User: The target is a DUF4878 domain-containing protein from a Thermoleophilaceae bacterium.

Target sequence: MEGAREAAEGYVQALKDGDGETACELLTRGAVDELEDRTRTDCADSLGALFGAVEGASEDLERLEVTDVNVAGRVATATISGGPGGRVTKELAKEGEEWRLTSPIGG

Starting minibinder: SLMKILMETAEAIREEAKSQEEAERLADKAAKILAKKYPEKGMSEEETAKKYKIVLLIFIYFPHIFH

Predicted complex (target, then binder):
């Protein structure tokens, strides 16, 4: 539970900081691979571009927060609230000893 | 807003494109148009278009990024 919450909170903080590199470290290998394939751009630059666009369009990222985390074995969900779409539920998976999000921000 | 415009543009491309290659071509074209209409301070039009193309592709393939 605490590991999964820390990963989700770390991703939200990376988003707030515009830190694509840190956000990529918190994605599963599969999520990184899909993102890079779809954008034809490395993960850090892809998420950096996304976070820059979010920052420019959203005036109050400070309200973005992880509100609920539920863990079941090697999978978890984390609810992120305070964004423009309201509540979003993100899936996490444990890769080795590390919890990581199975997709970039969004559902 | 620009975010809404990018999301709506990506949705239109997703509905129209029949392949990843077509989605990339449409995203490239749209990004160039949008970079001209919505320039970013301290960034060239070319750099802005590159950024918008990346964001469009993310929205095309990860449509629930904020929902």
């Amino acid at each position: 539970m605490e590991g999964a919450r820390e990963a989700a909170e770390g991703y939200v903080q990376a988003l707030k900081d515009g830190d694509g590199e840190t956000a990529c470290e918190l994605l599963t290998r599969g999520a990184v691979d899909e993102l890079e394939d779809r954008t034809r751009t490395d993960c850090a630059d892809s998420l950096g571009a996304l976070f820059g666009a979010v920052e420019g369009a959203s005036e109050d990222l400070e309200r973005l927060e992880v509100t609920d985390v539920n863990v079941a074995g090697r999978v978890a969900t984390a609810t992120i609230s305070g964004g423009p779409g309201g509540r979003v539920t993100k899936e996490l998976a444990k890769e080795g000893e590390e919890w990581r999000l199975t997709s970039p921000i969004g559902g | 807003s620009l975010m809404k415009i990018l999301m709506e543009t990506a949705e239109a491309i997703r509905e129209e494109a029949k392949s990843q290659e077509e989605a990339e071509r449409l995203a490239d074209k749209a990004a160039k148009i949008l970079a001209k209409k919505y320039p970013e301070k301290g960034m060239s039009e070319e750099e802005t278009a590159k950024k918008y193309k990346i964001v469009l592709l993310i929205f095309i393939y990860f449509p629930h990024i904020f929902h």

Expert: None of these binders has been made or assayed, so all structures and outcomes are predictions.

User: The first step swaps Y61H and F62Y in the binder. Y61, in helix 3, lies against target R38, and F62, in the following loop, touches target E34, L35 and P104. What happens?

Expert: The design ranks better and becomes the reference, our running best. H61 still meets R38, while Y62 keeps L35 and P104 and hydrogen-bonds to the L35 backbone. Tyrosine's hydroxyl may be the gain, though the two swaps aren't separated.

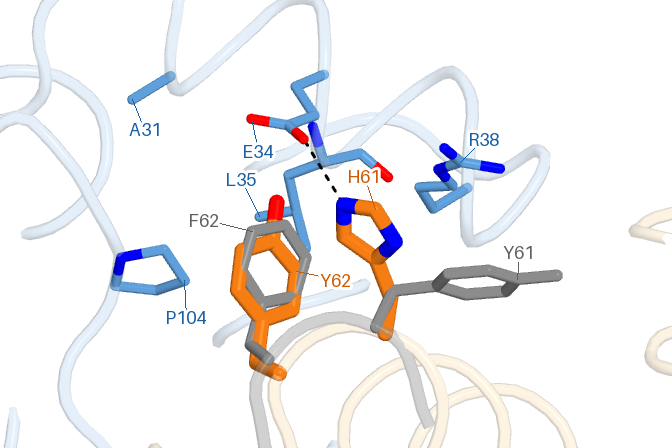
Y61H and F62Y near target L35, R38 and P104, with old side chains gray, new ones orange and target residues blue. Each close-up shows one of several predicted models, with close polar atoms joined by dashes; some don't hold up in repeat predictions, and the text doesn't count them.

User: What about I60T, in helix 3? I60 has no lasting contact with the target.

Expert: Computed binding is about level, so the reference stays. T60 makes no lasting contact either, which probably explains the tolerance.

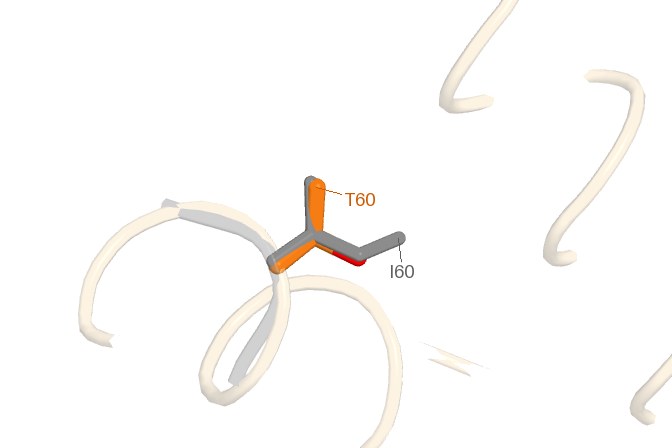
I60T, with no target residue near enough to show.

User: How do V55L, L57Y and H61I fare together? In helix 3, V55 touches target A49 and A53, L57 touches T39, and H61 touches R38.

Expert: The modelled interface deteriorates sharply. All three keep their partners and L55 adds target L50, but binder K51 and I54 lose A49, and binder I58 loses L35. Extra bulk may unseat the helix.

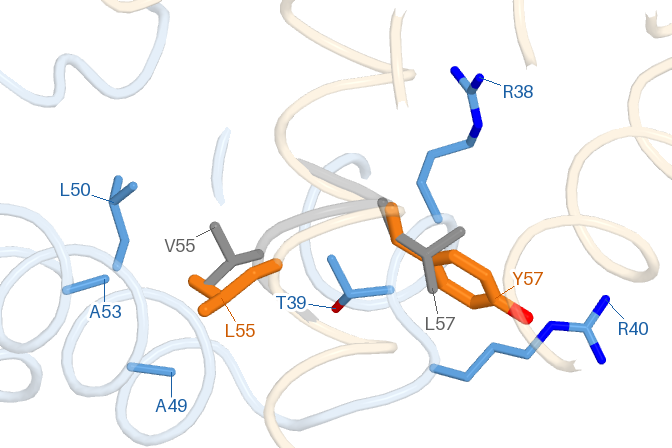
V55L and L57Y beside target T39, A49, L50 and A53.

User: And F66L, in the binder's tail? F66 rests on target V54, G106 and G107.

Expert: Computed binding goes up, making this the reference. L66 touches only G106, but binder H67 gains backbone hydrogen bonds to target G85 and G107, and binder I65 trades packing on G106 for L50. The smaller side chain seems to let the tail settle against these glycine-rich loops.

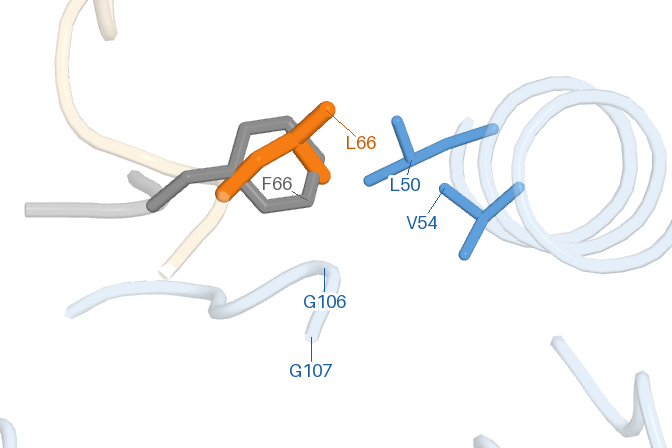
F66L near target V54, G106 and G107.

User: Suppose we make H61Q and Y62L. H61 contacts target R38, and Y62 contacts L35 and P104.

Expert: That is much less likely to bind, by the model. Q61 retains R38, but L62 holds only P104, and the tail loses backbone bonds to target G106 and G85. Position 62 may need a ring to span both partners, though Q61 could share the blame.

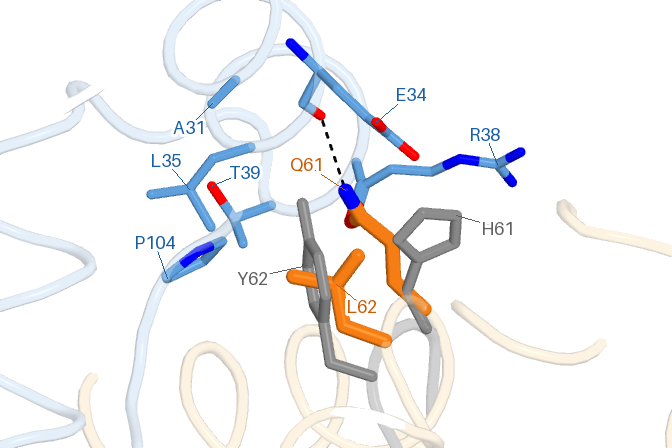
H61Q and Y62L near target L35, R38 and P104.

User: What of Y38K, I60T and H61Y? Binder Y38, in a loop, and I60 have no regular target partner, while H61 touches target R38.

Expert: The modelled interface improves, and all three enter the reference. K38 and T60 remain unengaged, and Y61 lies on R38. Binder Q20 gains packing on R38 and a hydrogen bond to target D37's backbone, and Y62 adds E34. Tyrosine's broad ring may suit arginine, but no single swap can be credited.

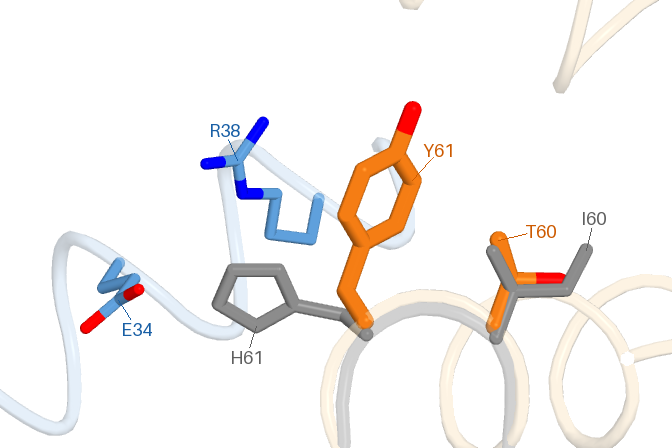
I60T and H61Y, shown with target E34 and R38.

User: Now Q20R, Y62F and I65L. Q20, in helix 2, hydrogen-bonds to target D37 and R38. Y62 touches E34, L35 and P104 and bonds to L35's backbone. I65 sits on L50, P104 and I105, with a backbone bond to G106.

Expert: This ranks far worse. R20 forms a salt bridge with D37 but approaches the like-charged target R40. F62 lacks the hydrogen bond, and L65 keeps only I105. Any of these could contribute.

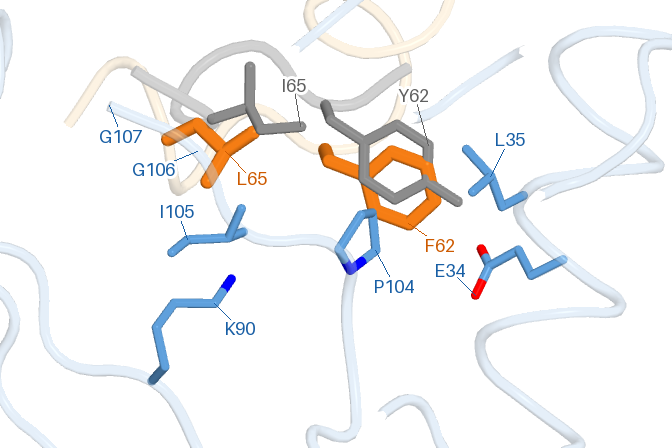
Y62F and I65L near target E34, L35, P104 and I105.

User: What if I65L comes with K51R and L57G? In helix 3, K51 touches target A49 and A53 and L57 touches T39, while I65 has the same partners as before.

Expert: Computed binding goes down steeply. R51 keeps only A49, L65 only I105, and both G57 and binder I54 are out of contact with T39. Glycine removes packing and tends to loosen helices, plausibly part of the cost.

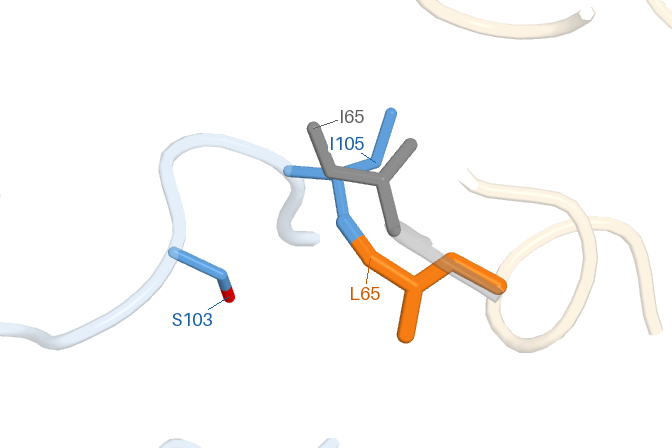
I65L near target S103 and I105, with the old binder overlaid on the new pose.

User: How about I65F alone, replacing the isoleucine that meets target L50, P104, I105 and G106?

Expert: By the model, it is far less likely to bind. F65 keeps L50 and I105 but loses P104 and the G106 backbone bond, and binder Y62 stops packing on L35. The ring is probably the wrong shape for this spot.

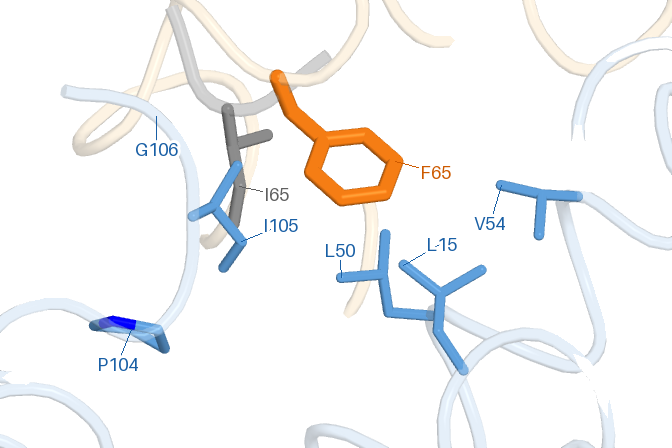
I65F among target L50, P104, I105 and G106.

User: Take M3V, I58L and H67T. M3, in helix 1, covers target A53, V54 and A57. I58, in helix 3, contacts L35, T39, S46 and L50. H67 touches V88 and bonds through its backbone to G85 and G107.

Expert: The design ranks much worse. V3 reaches only A57, L58 loses S46, and T67 rests on G85 without either bond. The damage may be spread across all three sites.

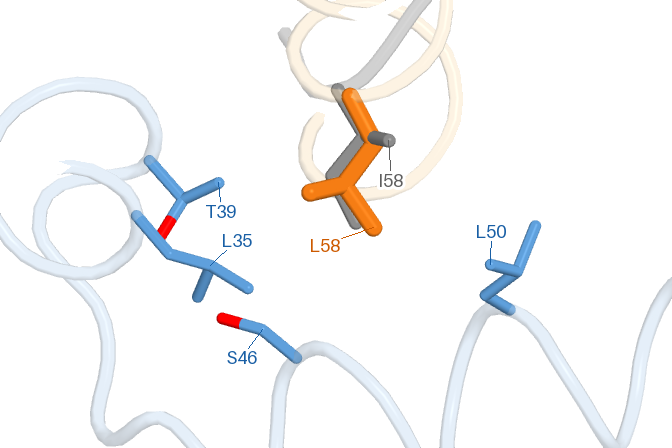
I58L among target L35, T39, S46 and L50.

User: What do E24Q, L66F and H67Y do? E24, in helix 2, lies against target R40, L66 touches V54 and G106, and H67 has those two backbone bonds and V88.

Expert: There is a large drop in computed binding. Q24 keeps R40 and bonds to target R38's backbone. F66 shifts to target L15, L64, I105 and G106, and Y67 to V54 and P84, losing both bonds. The two rings may pull the tail out of position.

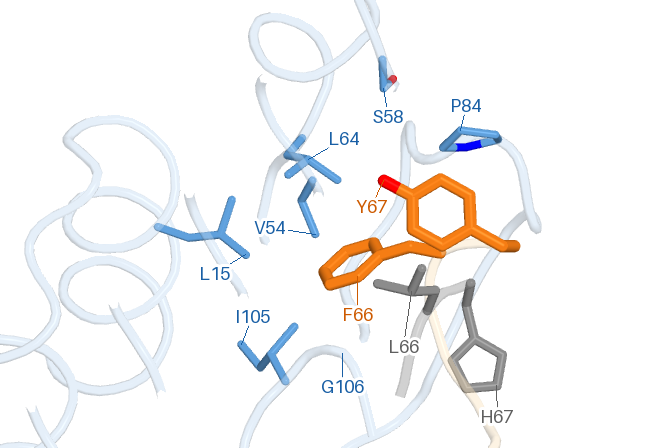
L66F and H67Y near target L15, V54, L64, P84 and I105.

User: And H67N by itself, where histidine meets target G85, V88 and G107?

Expert: It ranks about the same and isn't adopted. N67 only grazes those residues, so firm contact here may be less important than it looks.

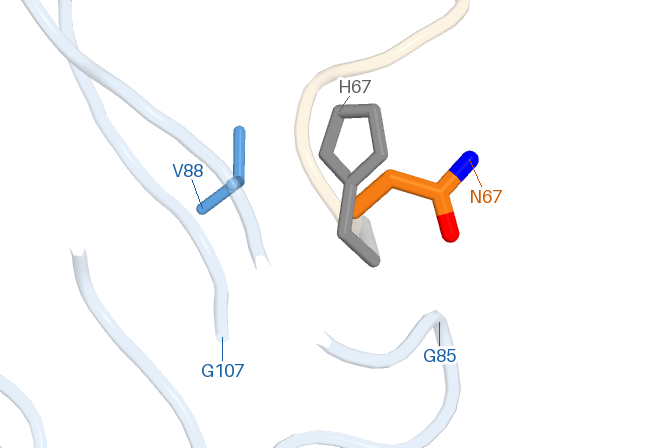
H67N beside target G85, V88 and G107.

User: What does I65L do alone? I65 touches target L50, P104 and I105 and bonds to G106.

Expert: The modelled interface deteriorates. L65 touches all four, but the backbone bond is gone. Isoleucine branches next to the backbone, which may hold the loop in a suitable shape for that bond.

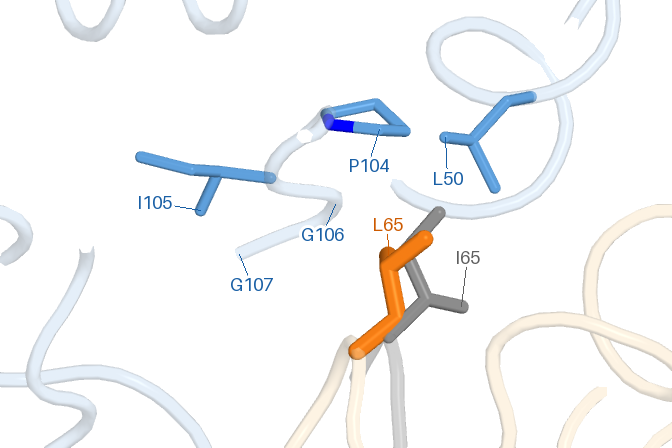
I65L among target L50, P104, I105 and G106.

User: How does L57F fare, where leucine rests on target T39?

Expert: It ranks far worse. F57 still touches T39, but binder I54 loses it, and Q20 loses its D37 bond and its packing on R38. The ring probably displaces its neighbors, consistent with the step containing L57Y.

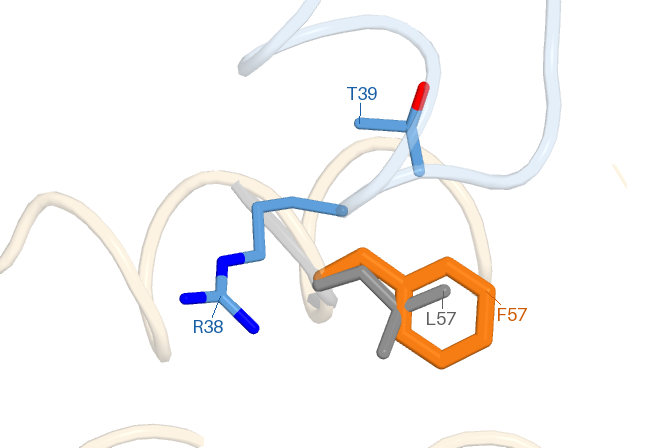
L57F beside target R38 and T39.

User: Consider Q20L with Y61L. Both old residues lie against target R38, and Q20 hydrogen-bonds to it and to D37.

Expert: The pair is less likely to bind, by the model. Both leucines touch R38 and L61 adds E34, but L20 cannot make glutamine's hydrogen bonds, and binder Y62 loses L35. New bonds from binder T60 to R38 and Y62 to E34 apparently don't compensate.

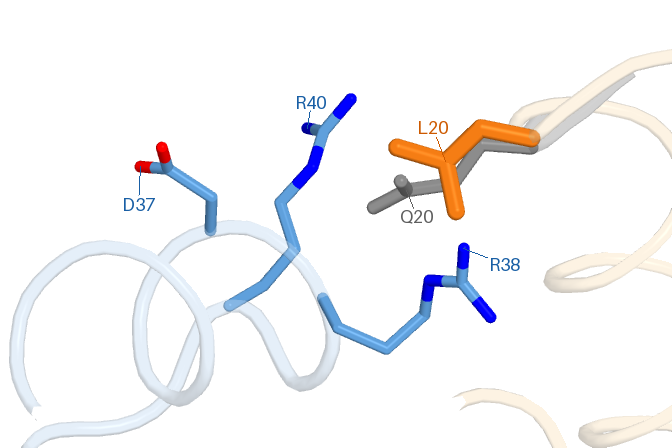
Q20L near target D37, R38 and R40.

User: And Q20E, changing that same partner of target D37 and R38?

Expert: Computed binding goes down. E20 loses both hydrogen bonds and sits near the negative D37, while binder Y62 loses E34 and its L35 bond. Repulsion and the missing amide donor are likely causes.

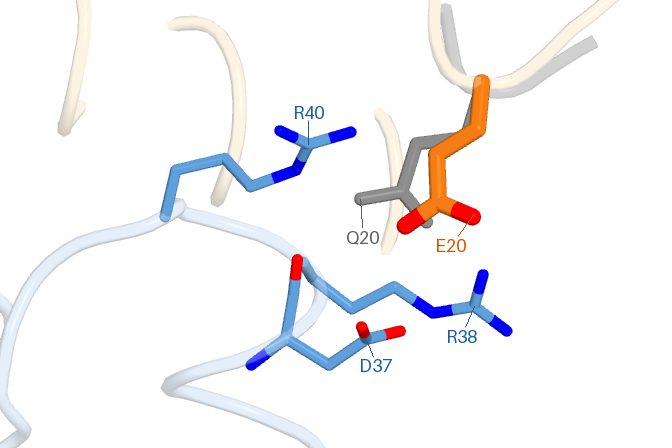
Q20E near target D37, R38 and R40.

User: What about I65Y, at the site contacting target L50, P104, I105 and G106?

Expert: The modelled interface deteriorates badly. Y65 merely brushes target V88 and G106, suggesting that the large, polar-tipped ring cannot settle where isoleucine does.

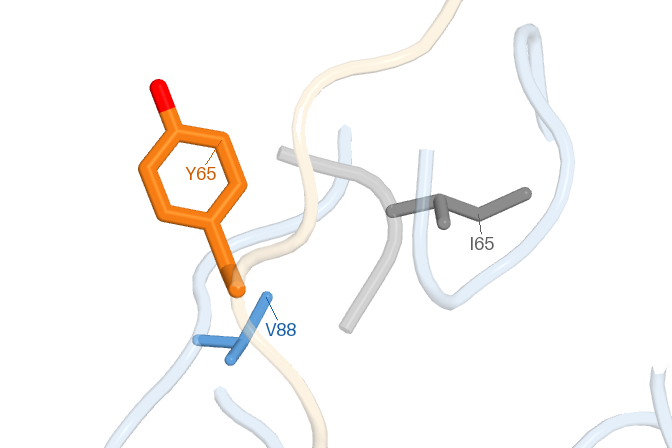
I65Y near target V88, with the old binder overlaid on the new pose.

User: Suppose I65Y is paired with L66P, replacing both that isoleucine and the leucine on target V54 and G106?

Expert: This ranks worse than the reference, though by less than I65Y alone. Neither new residue keeps a stable target contact, which probably accounts for the loss. The contacts don't explain why it is milder.

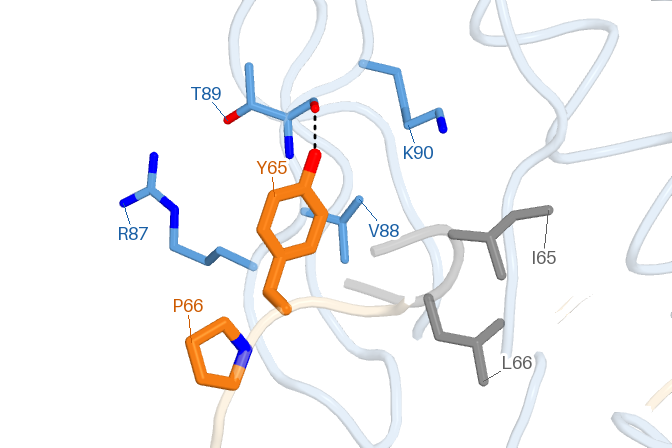
I65Y and L66P near target R87, V88, T89 and K90, with the old binder overlaid on the new pose.

User: Which design comes out best?

Expert: The reference from step six, which ranks far better than the start and has a confidently predicted interface. It carries Y38K, I60T, F62Y and F66L, with tyrosine restored at 61.

Its sequence: SLMKILMETAEAIREEAKSQEEAERLADKAAKILAKKKPEKGMSEEETAKKYKIVLLIFTYYPHILH

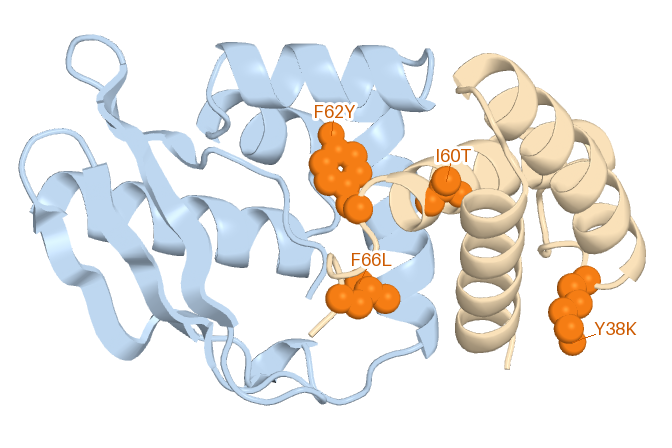
The final complex, with the target pale blue, the binder pale orange and side chains changed from the start as orange spheres.

User: What does this target want from a binder?

Expert: The predictions favor aliphatic side chains on helix 3, with binder I54, V55, L57 and I58 covering target L35, T39, S46, A49, L50 and A53. Binder F59 and M3 extend that patch, although these positions, apart from 57, are never varied alone.

Around target D37 and R38, they favor a neutral hydrogen-bonding glutamine at binder position 20, with tyrosine at 61. Tyrosine at 62 both packs and bonds to L35's backbone. The tail does best with isoleucine at 65, bonded to target G106, and leucine at 66. Position 60 tolerates threonine, and 67 asparagine.

They disfavor rings at 57 and 65, phenylalanine at 66, a negative charge at 20, and even the seemingly mild change from isoleucine to leucine at 65.